Q: The target is Centromere protein V from Cocoseae, possibly a single domain of it: MKRGWLYPIKPISSSRFVSNSSLLRMSVETVIHNGGCHCKRVRWQAEAPPSVVGCTCNCSNCSMRGSTHFVVPNDKFKLMEESEQFLTTYTFGTHSAKHIFCKVCGITSFYKQRGNPDGVAIVISCVDPGTLKHYEIKYFDGKGLLKI

The starting minibinder is: GMKALLAKARRVLKSAPHMSPDTLRKRIAQLKKEREKEIEKHKKKMKKNKGGGDEAEEELESFMFKYLMIEQNLSQAEKVLAALELLQAAASQ

The two are predicted to dock like this:
């Protein structure tokens, strides 16, 4: 493994967070969440708080995968370079959503949305134990927004 | 008790920017407005996709993505504001 990176967790007292105004710049506590697929050929890091807001939905794709996920900005997600060779992609409809999974074990541990280029969806059950302390789940009906 | 709540509030604020409650309230209001705009955009797009199918699911996934990014920012901002307000209330005693 030529580049098996794990970078240290950033100090709590500082992070690079940019907003629309200098008065709205926030530094909040974050940690590095490690995770990936079952066979560990796909590995990634996602920088997010230890407490996140996630969602699930009863639409056919989400329910058939049984997935609950939260989102991080693209610059807070890093895929291990060696993992790229084990990815394959499923798309449907207008092909804007990319459902990426490990071609060996079949697990979707993250995915990307072309129509929302700023973010990566992280599957909660694929986060390694120890860093995700709490999550709140928002529930969506496949036909629209459910009561929340 | 109260000592435990204050200690938790101070821990939350240790990593937060030095931002006034008024600035946080404005940011929270802006995020809530953005959330409502995304909900309205989603409702309009779903009317175009009344038959369901792949295009409706794709729109829902796009909306859920945007909604969650806003909700995560709201959750963090509200946590910081609650900690600030708790410490201010304690200092007033």
């Amino acid at each position: 493994m030529k580049r098996g990176w794990l970078y240290p967790i950033k100090p709590i007292s500082s992070s690079r967070f940019v907003s629309n105004s200098s008065l709205l710049r926030m530094s909040v506590e974050t940690v590095i969440h490690n995770g990936g697929c079952h066979c560990k050929r796909v590995r990634w890091q996602a920088e997010a708080p230890p407490s996140v807001v996630g969602c699930t939905c009863n639409c056919s794709n989400c329910s058939m995968r049984g997935s609950t996920h939260f989102v991080v900005p693209n610059d807070k997600f890093k895929l291990m370079e060696e993992s790229e060779q084990f990815l394959t992609t499923y798309t449907f409809g207008t092909h804007s959503a990319k459902h990426i999974f490990c071609k060996v074990c079949g697990i979707t541990s993250f995915y990307k949305q072309r129509g929302n280029p700023d973010g990566v969806a992280i599957v909660i059950s694929c986060v390694d134990p120890g860093t995700l302390k709490h999550y709140e789940i928002k529930y969506f009906d496949g036909k629209g927004l459910l009561k929340i | 008790g109260m000592k435990a709540l204050l200690a938790k509030a101070r821990r939350v604020l240790k990593s937060a920017p030095h931002m006034s409650p008024d600035t946080l309230r404005k940011r929270i209001a802006q995020l809530k407005k953005e959330r409502e705009k995304e909900i309205e955009k989603h409702k309009k797009k779903m009317k175009k996709n009344k038959g369901g199918g792949d295009e409706a699911e794709e729109e829902l996934e796009s909306f859920m993505f945007k909604y969650l990014m806003i909700e995560q920012n709201l959750s963090q901002a509200e946590k910081v504001l609650a900690a600030l307000e708790l410490l201010q209330a304690a200092a007033s005693q």

A: All structures and binding outcomes here are computed predictions, not measurements.

Q: In the first trial, does Q30S/S62A/E71K leave binding intact?

A: No, it is predicted to impair binding, and no reliable pose emerges. Binder Gln30 has no lasting contact to lose, and Ser62 only grazes target Gln113. Binder Glu71 lies near target Val53 and Lys138, so a lysine there might repel Lys138, though that substitution is not tested alone.

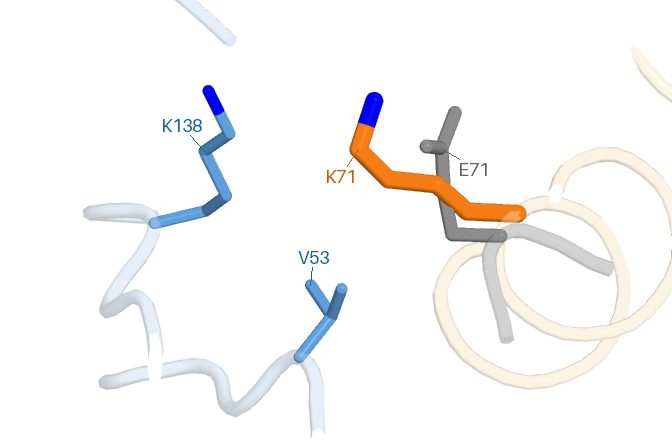
E71K is shown by target Val53 and Lys138, with the old side chain gray, the new one orange and target residues blue. Dashes in these pictures mark polar contacts in a single prediction; a bond that most other predictions lack is treated as absent in the text.

Q: Is S15T/E55Y/E58H a gain or a loss?

A: Seemingly neither; the prediction is a wash. Binder Glu58 hydrogen-bonds to target Thr94 and His95, whereas His58, in a shifted pose, rests against Arg114 and Gly115. Binder Thr15 lacks serine's backbone bond to target Ser27, and Tyr55 finds no partner. New bonds from binder Glu61 to the target's Arg114 and Gly115 backbone may compensate.

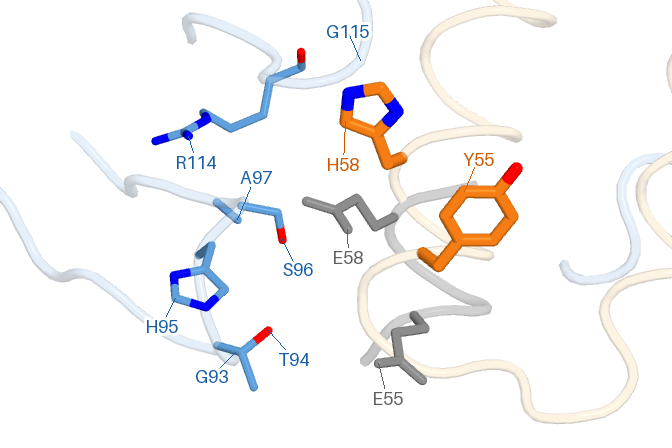
E58H and E55Y are shown with target Thr94, His95, Arg114 and Gly115.

Q: True or false: A16V/F65L/K66R would outperform the current lead.

A: False, the two are predicted to tie. Binder Leu65 keeps phenylalanine's contacts with target Val71, Gln113 and Asn116 and adds Tyr111, but loses Gly119 through Ala121. Binder Val16 settles against target Met26 and Val28, and Arg66 reaches Gly115 as well as Asn116, perhaps offsetting that loss.

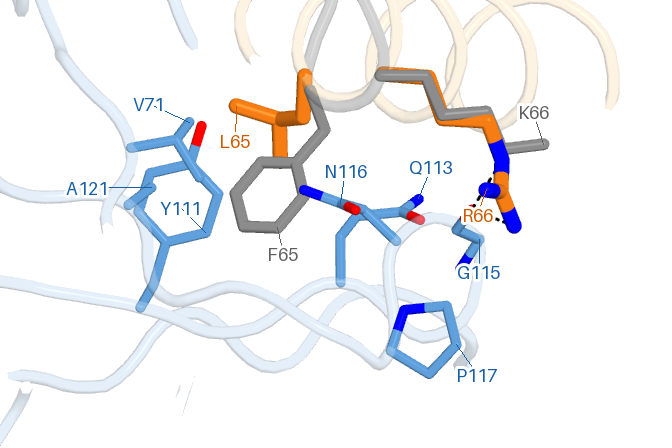
F65L and K66R are shown with target Val71, Tyr111, Gln113 and Asn116.

Q: Does binding survive E58M/F63L/L68K?

A: No, predicted binding weakens, and the binder cannot be placed with confidence. In the lead, binder Leu68 covers target Val53, Gly54, Cys55 and Val71, a largely nonpolar patch where lysine's charge is probably costly. The trial also removes the binder's Phe63 ring from target Phe140 and its Glu58 hydrogen bonds, so the cause may be shared.

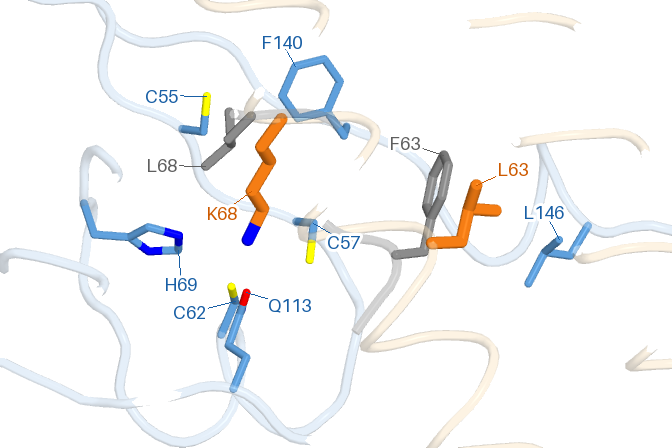
L68K and F63L are shown with target Cys55, His69 and Phe140.

Q: Does K3A/S62P/K79T help or hurt?

A: Neither, by the prediction. Binder position 3 stays off the interface, and Thr79 loses only a faint contact with target Ser51. Proline often strains a helix, yet binder Pro62 sits against target Gln113 at no apparent net cost. Binder Phe63 gains target Leu146, while Phe65 loses Asn116.

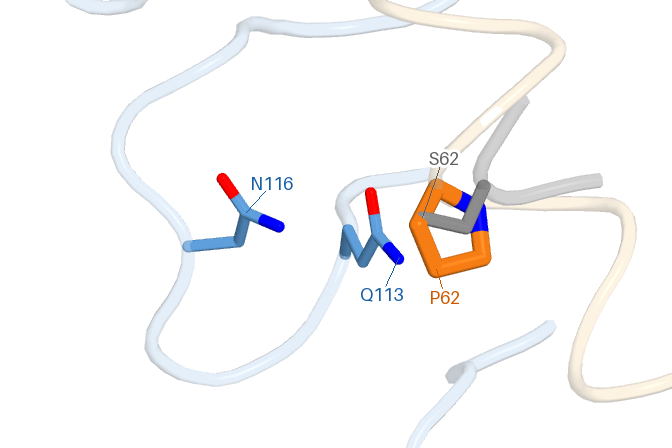
S62P is shown with target Gln113 and Asn116.

Q: True or false: F65L/E71D/Q72E would beat the current lead.

A: False, it is predicted to do far worse, with no trustworthy pose. F65L has already appeared in a tie, which casts suspicion on its companions or the combination. Binder Asp71 has less reach toward target Lys138, and Glu72 puts a charge where glutamine lies against target Val52.

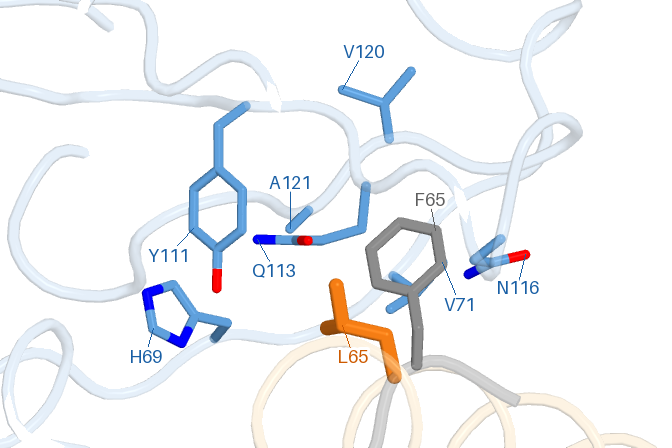
F65L is shown with target Val71, Gln113, Asn116 and Ala121.

Q: Is binding preserved with L24R/D54V/E71D?

A: No, it is predicted to suffer. Binder Val54 touches target Phe92 and Gly93 just as aspartate does, and Asp71 still skims Val53 and Lys138. The pose shifts, and binder Arg24 and Met19 both end up away from target Met26, while Lys66 gains bonds to Gly115 and Asn116. These contacts do not clearly explain the decline.

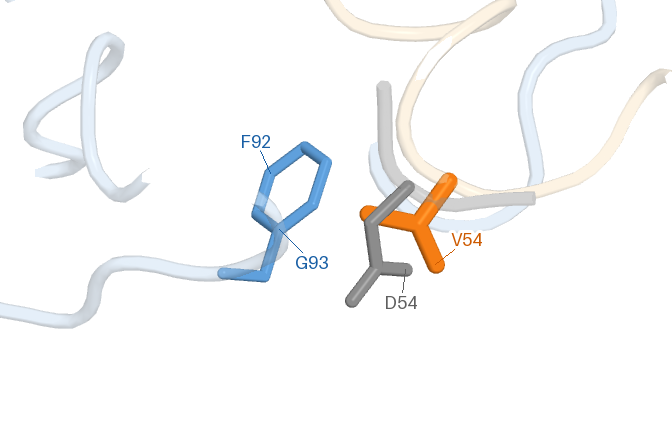
D54V is shown with target Phe92 and Gly93.

Q: Is M64Q/F65Y/L86A a gain or a loss?

A: A predicted gain, and it becomes the current lead. Binder Gln64 keeps methionine's contacts with target Cys55 and Phe140 but leaves Cys57. Binder Tyr65 holds on to target Val71, Asn116 and Gly119 and now reaches Asp118, so a ring with a polar tip may suit this partly polar site. Binder position 86 makes no contact either way. The pose also moves, giving binder Glu58 a salt bridge to target Arg114.

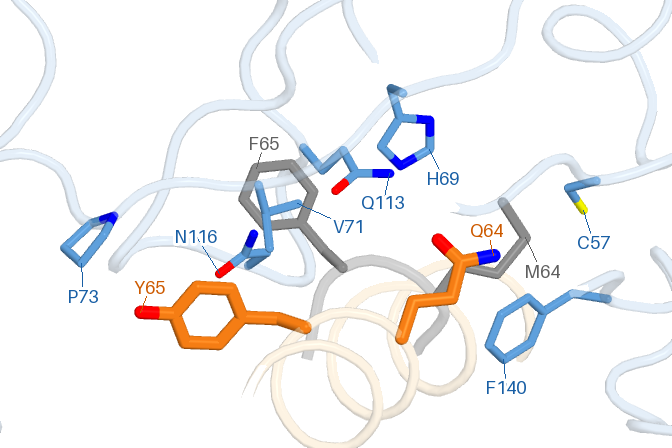
F65Y and M64Q are shown with target Val71, Gln113, Asn116 and Phe140.

Q: True or false: E61N/Q72N/N73E would outperform the current lead.

A: True, it is predicted to, and it takes over as the lead. Binder Asn61 keeps glutamate's hydrogen bond to the target's Arg114 backbone and trades the one to Gly115 for one to Gln113. Binder Asn72 retains the bond to target Val53's backbone and nestles against that residue, giving up Pro49 and Ser51. Binder Glu73 just brushes target Met26. The shorter side chains may permit a closer fit, and in the adjusted pose binder Asp54 forms a salt bridge with target Arg114.

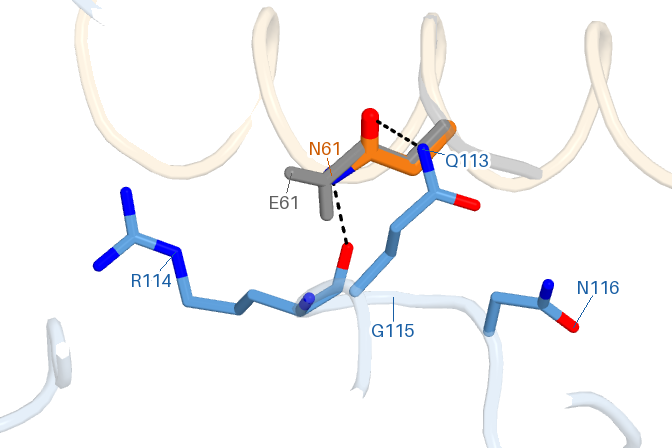
E61N is shown with target Gln113, Arg114, Gly115 and Asn116.

Q: Does S62Y/F63Y/Q76Y leave binding intact?

A: Yes, it is essentially untouched in the prediction. Binder Tyr62 gains contact with target Asn116 through Asp118, hydrogen-bonding to the latter, and Tyr63 adds Gly144 to Phe140. However, binder Tyr76 lacks glutamine's bond to the target's Ser51 backbone, and Tyr67 slips off target Lys138. The gains and losses may cancel.

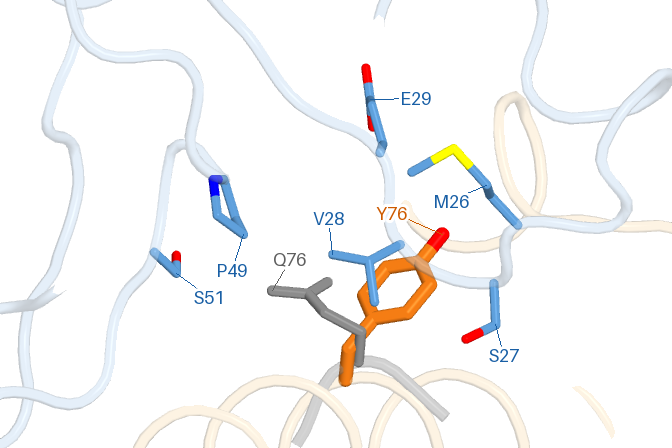
Q76Y is shown with target Val28, Pro49 and Ser51.

Q: Which way does K26R/L68E/E73D move binding?

A: Toward a large predicted loss, with no dependable pose. Binder positions 26 and 73 have little or no target contact, so the likeliest cause is Glu68, which brings a charge to the patch around target Val53 and Val71. Both charged replacements for binder Leu68 now accompany a loss.

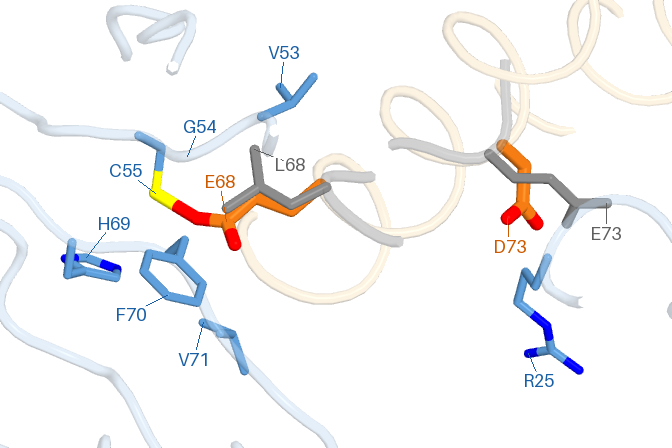
L68E and E73D are shown with target Val53, Gly54, Cys55 and Val71.

Q: True or false: N61D/Y65L/E71Q would improve on the current lead.

A: False, it is expected to fall far short. Binder Leu65 keeps target Val71 and Asn116 but loses Asp118 and Gly119. Binder Asp61 bonds to the target's Arg114 and Gly115 backbone but not to Gln113, and Gln71 leaves Val53 and has no charge to offer Lys138. As the pose shifts, binder Leu68 also loses target Val71, so the damage may be cumulative.

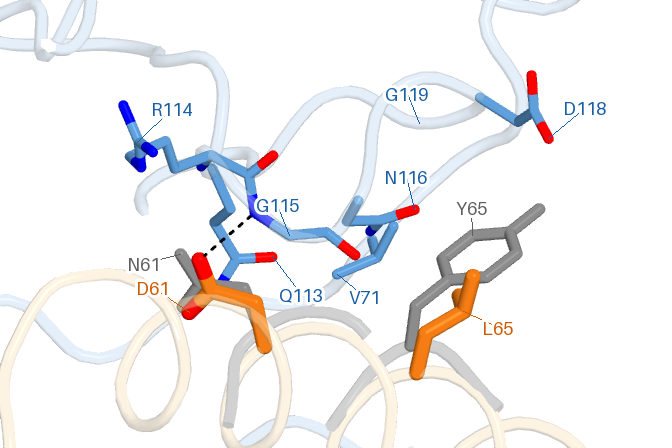
Y65L and N61D are shown with target Val71, Gln113, Asp118 and Gly119.

Q: Does binding hold up under N61E/Q64Y/S75E?

A: No, predicted binding drops sharply. In the lead, binder Gln64 touches target Cys55 and hydrogen-bonds to Gln113; tyrosine loses both, reaching Cys57 and the Asp141 backbone instead. Binder Glu61 also lacks the Gln113 bond, although earlier leads carry that residue. Binder Glu75 touches target Val53 but approaches Glu136, where like charges may repel.

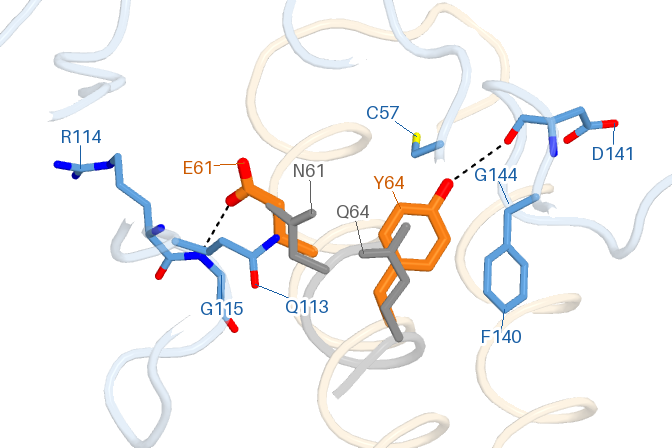
Q64Y and N61E are shown with target Cys57, Gln113, Phe140 and Asp141.

Q: Is Y67L/E73S/S75E a gain or a loss?

A: Seemingly a heavy loss, as modelled. Binder Tyr67 spans target Lys138 and Phe140, while the smaller leucine reaches only Phe140. Binder Ser73 bonds to target Leu24's backbone and Glu75 to Ser51, but binder Asn61 loses its Gln113 bond and Met69 leaves Pro73. S75E again accompanies a steep decline, this time without evident charge repulsion, and its share remains uncertain.

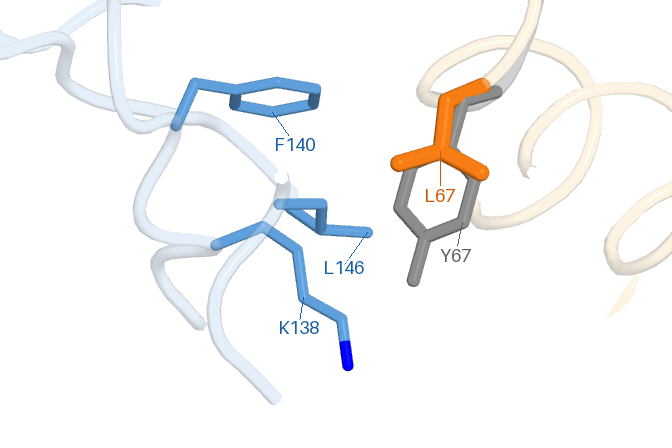
Y67L is shown with target Lys138, Phe140 and Leu146.

Q: True or false: P17M/D54M/E57M would outdo the current lead.

A: False, they are predicted to finish level. Binder Asp54 and Glu57 both lose their salt bridges to target Arg114, though Met54 still lies against it and Ser96. Binder Met17 gains a backbone hydrogen bond to target Ser27, which proline cannot donate, and Lys79 bonds to Ser51. Either these compensate or the two salt bridges contribute little.

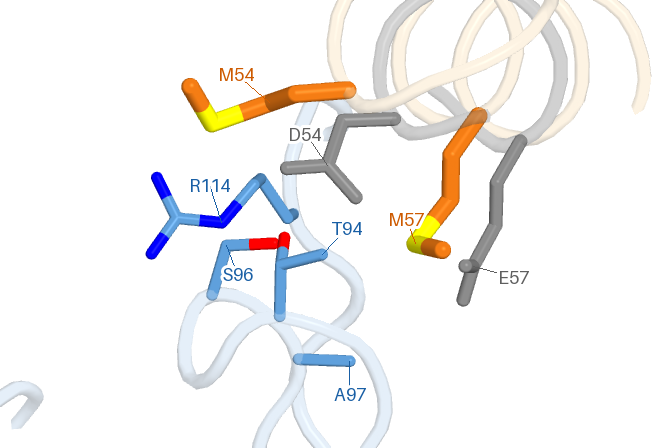
D54M and E57M are shown with target Thr94, Ser96 and Arg114.

Q: Does G53E/N72Q/Q76N leave binding intact?

A: Yes, predicted binding hardly changes. Binder Asn76 stays on target Val28 but loses the bond to Ser51's backbone. The longer binder Gln72 picks that bond up while keeping the one to Val53, suggesting that these amides can share the work. Binder position 53 stays clear of the target.

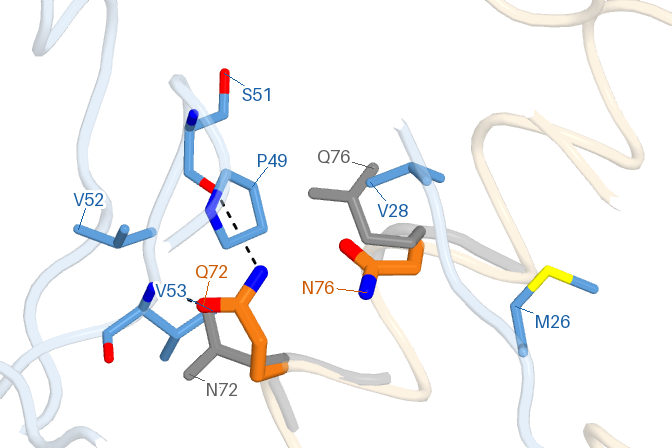
N72Q and Q76N are shown with target Val28, Ser51, Val52 and Val53.

Q: Does E58H/Q64W/V80M strengthen or weaken binding?

A: It weakens it, according to the prediction. Binder Trp64 still covers target Cys55 and Phe140 but, like tyrosine, lacks glutamine's bond to Gln113. Binder His58 keeps glutamate's contacts with target Arg114 and Gly115, while Met80 loses valine's contact with Met26. The pose shifts and binder Asp54 parts from target Arg114, possibly because the bulky ring repositions the helix.

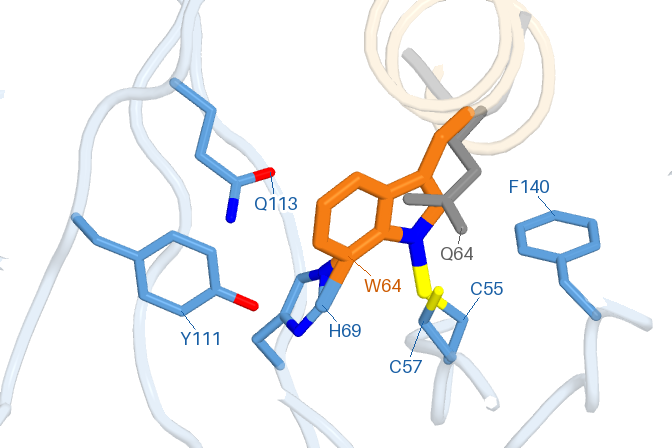
Q64W is shown with target Cys55, Gln113 and Phe140.

Q: True or false: R27E/L60F/K79Q would outperform the current lead.

A: True, it is predicted to do better and becomes the lead. Binder Leu60 touches only target Gly144, whereas phenylalanine also reaches Cys57 and Phe140, plausibly filling a nonpolar space. Binder Glu27 meets target Ser21 where arginine only skims Leu23 and Leu24, and position 79 still grazes Ser51. With the pose shifted, binder Lys8 and Arg11 form salt bridges to target Glu29, although Asn61 loses its Gln113 bond. No single substitution can claim the gain.

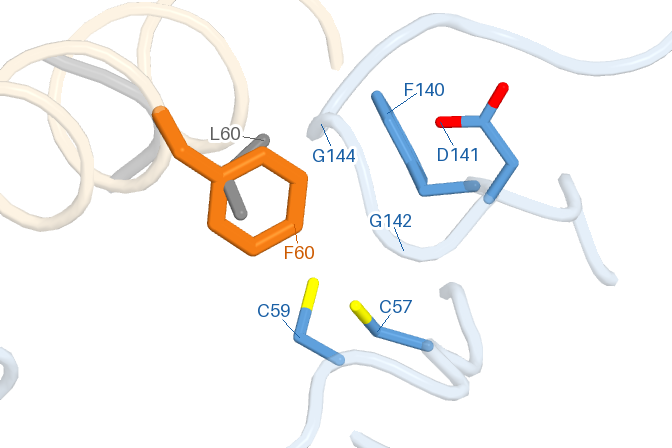
L60F is shown with target Cys57, Phe140 and Gly144.

Q: Which design is best overall?

A: This last lead, which carries M64Q/F65Y/L86A, E61N/Q72N/N73E and R27E/L60F/K79Q. It is predicted to bind far better than the starting design, with a confidently modelled interface.

Its sequence is: GMKALLAKARRVLKSAPHMSPDTLRKEIAQLKKEREKEIEKHKKKMKKNKGGGDEAEEEFNSFQYKYLMIENELSQAEQVLAALEALQAAASQ

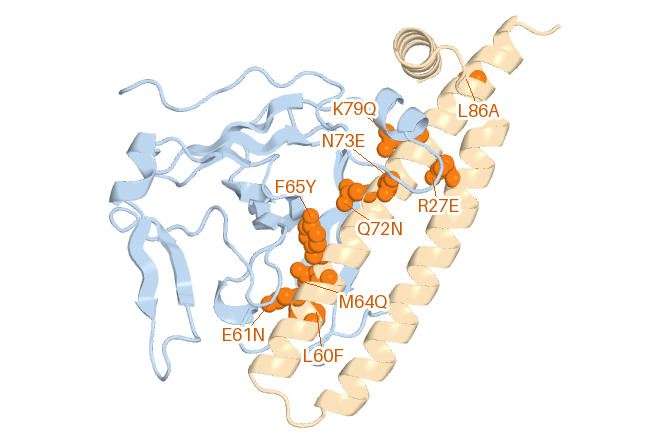
The whole final complex is shown with the target pale blue, the binder pale orange and side chains that differ from the start as orange spheres.

Q: What does this target want from a binder?

A: The predictions favor an interface carried mainly by the binder's third helix, although substitutions come in groups and each preference is an inference. Nonpolar binder Leu68 and Met69 cover target Val71, with Leu68 also on Val53 and Cys55. Aromatic rings at binder positions 60, 63 and 67 surround target Phe140, and Tyr65 stretches from Val71 to Asp118.

Amides suit the polar sites: binder Asn61 bonds to target Arg114's backbone, Gln64 to His69 and Gln113, and Asn72 and Gln76 to the backbone of Val53 and Ser51. At the edges, binder Asp54 and Glu58 pair with target Arg114, and Lys8 and Arg11 with Glu29, though Asp54 appears replaceable.

The predictions argue against a charge at binder position 68, a bulky ring at 64, glutamate at 75, and trading Tyr65 or Tyr67 for leucine. They also favor keeping binder Glu71 beside target Lys138, since every trial that replaces it loses predicted binding.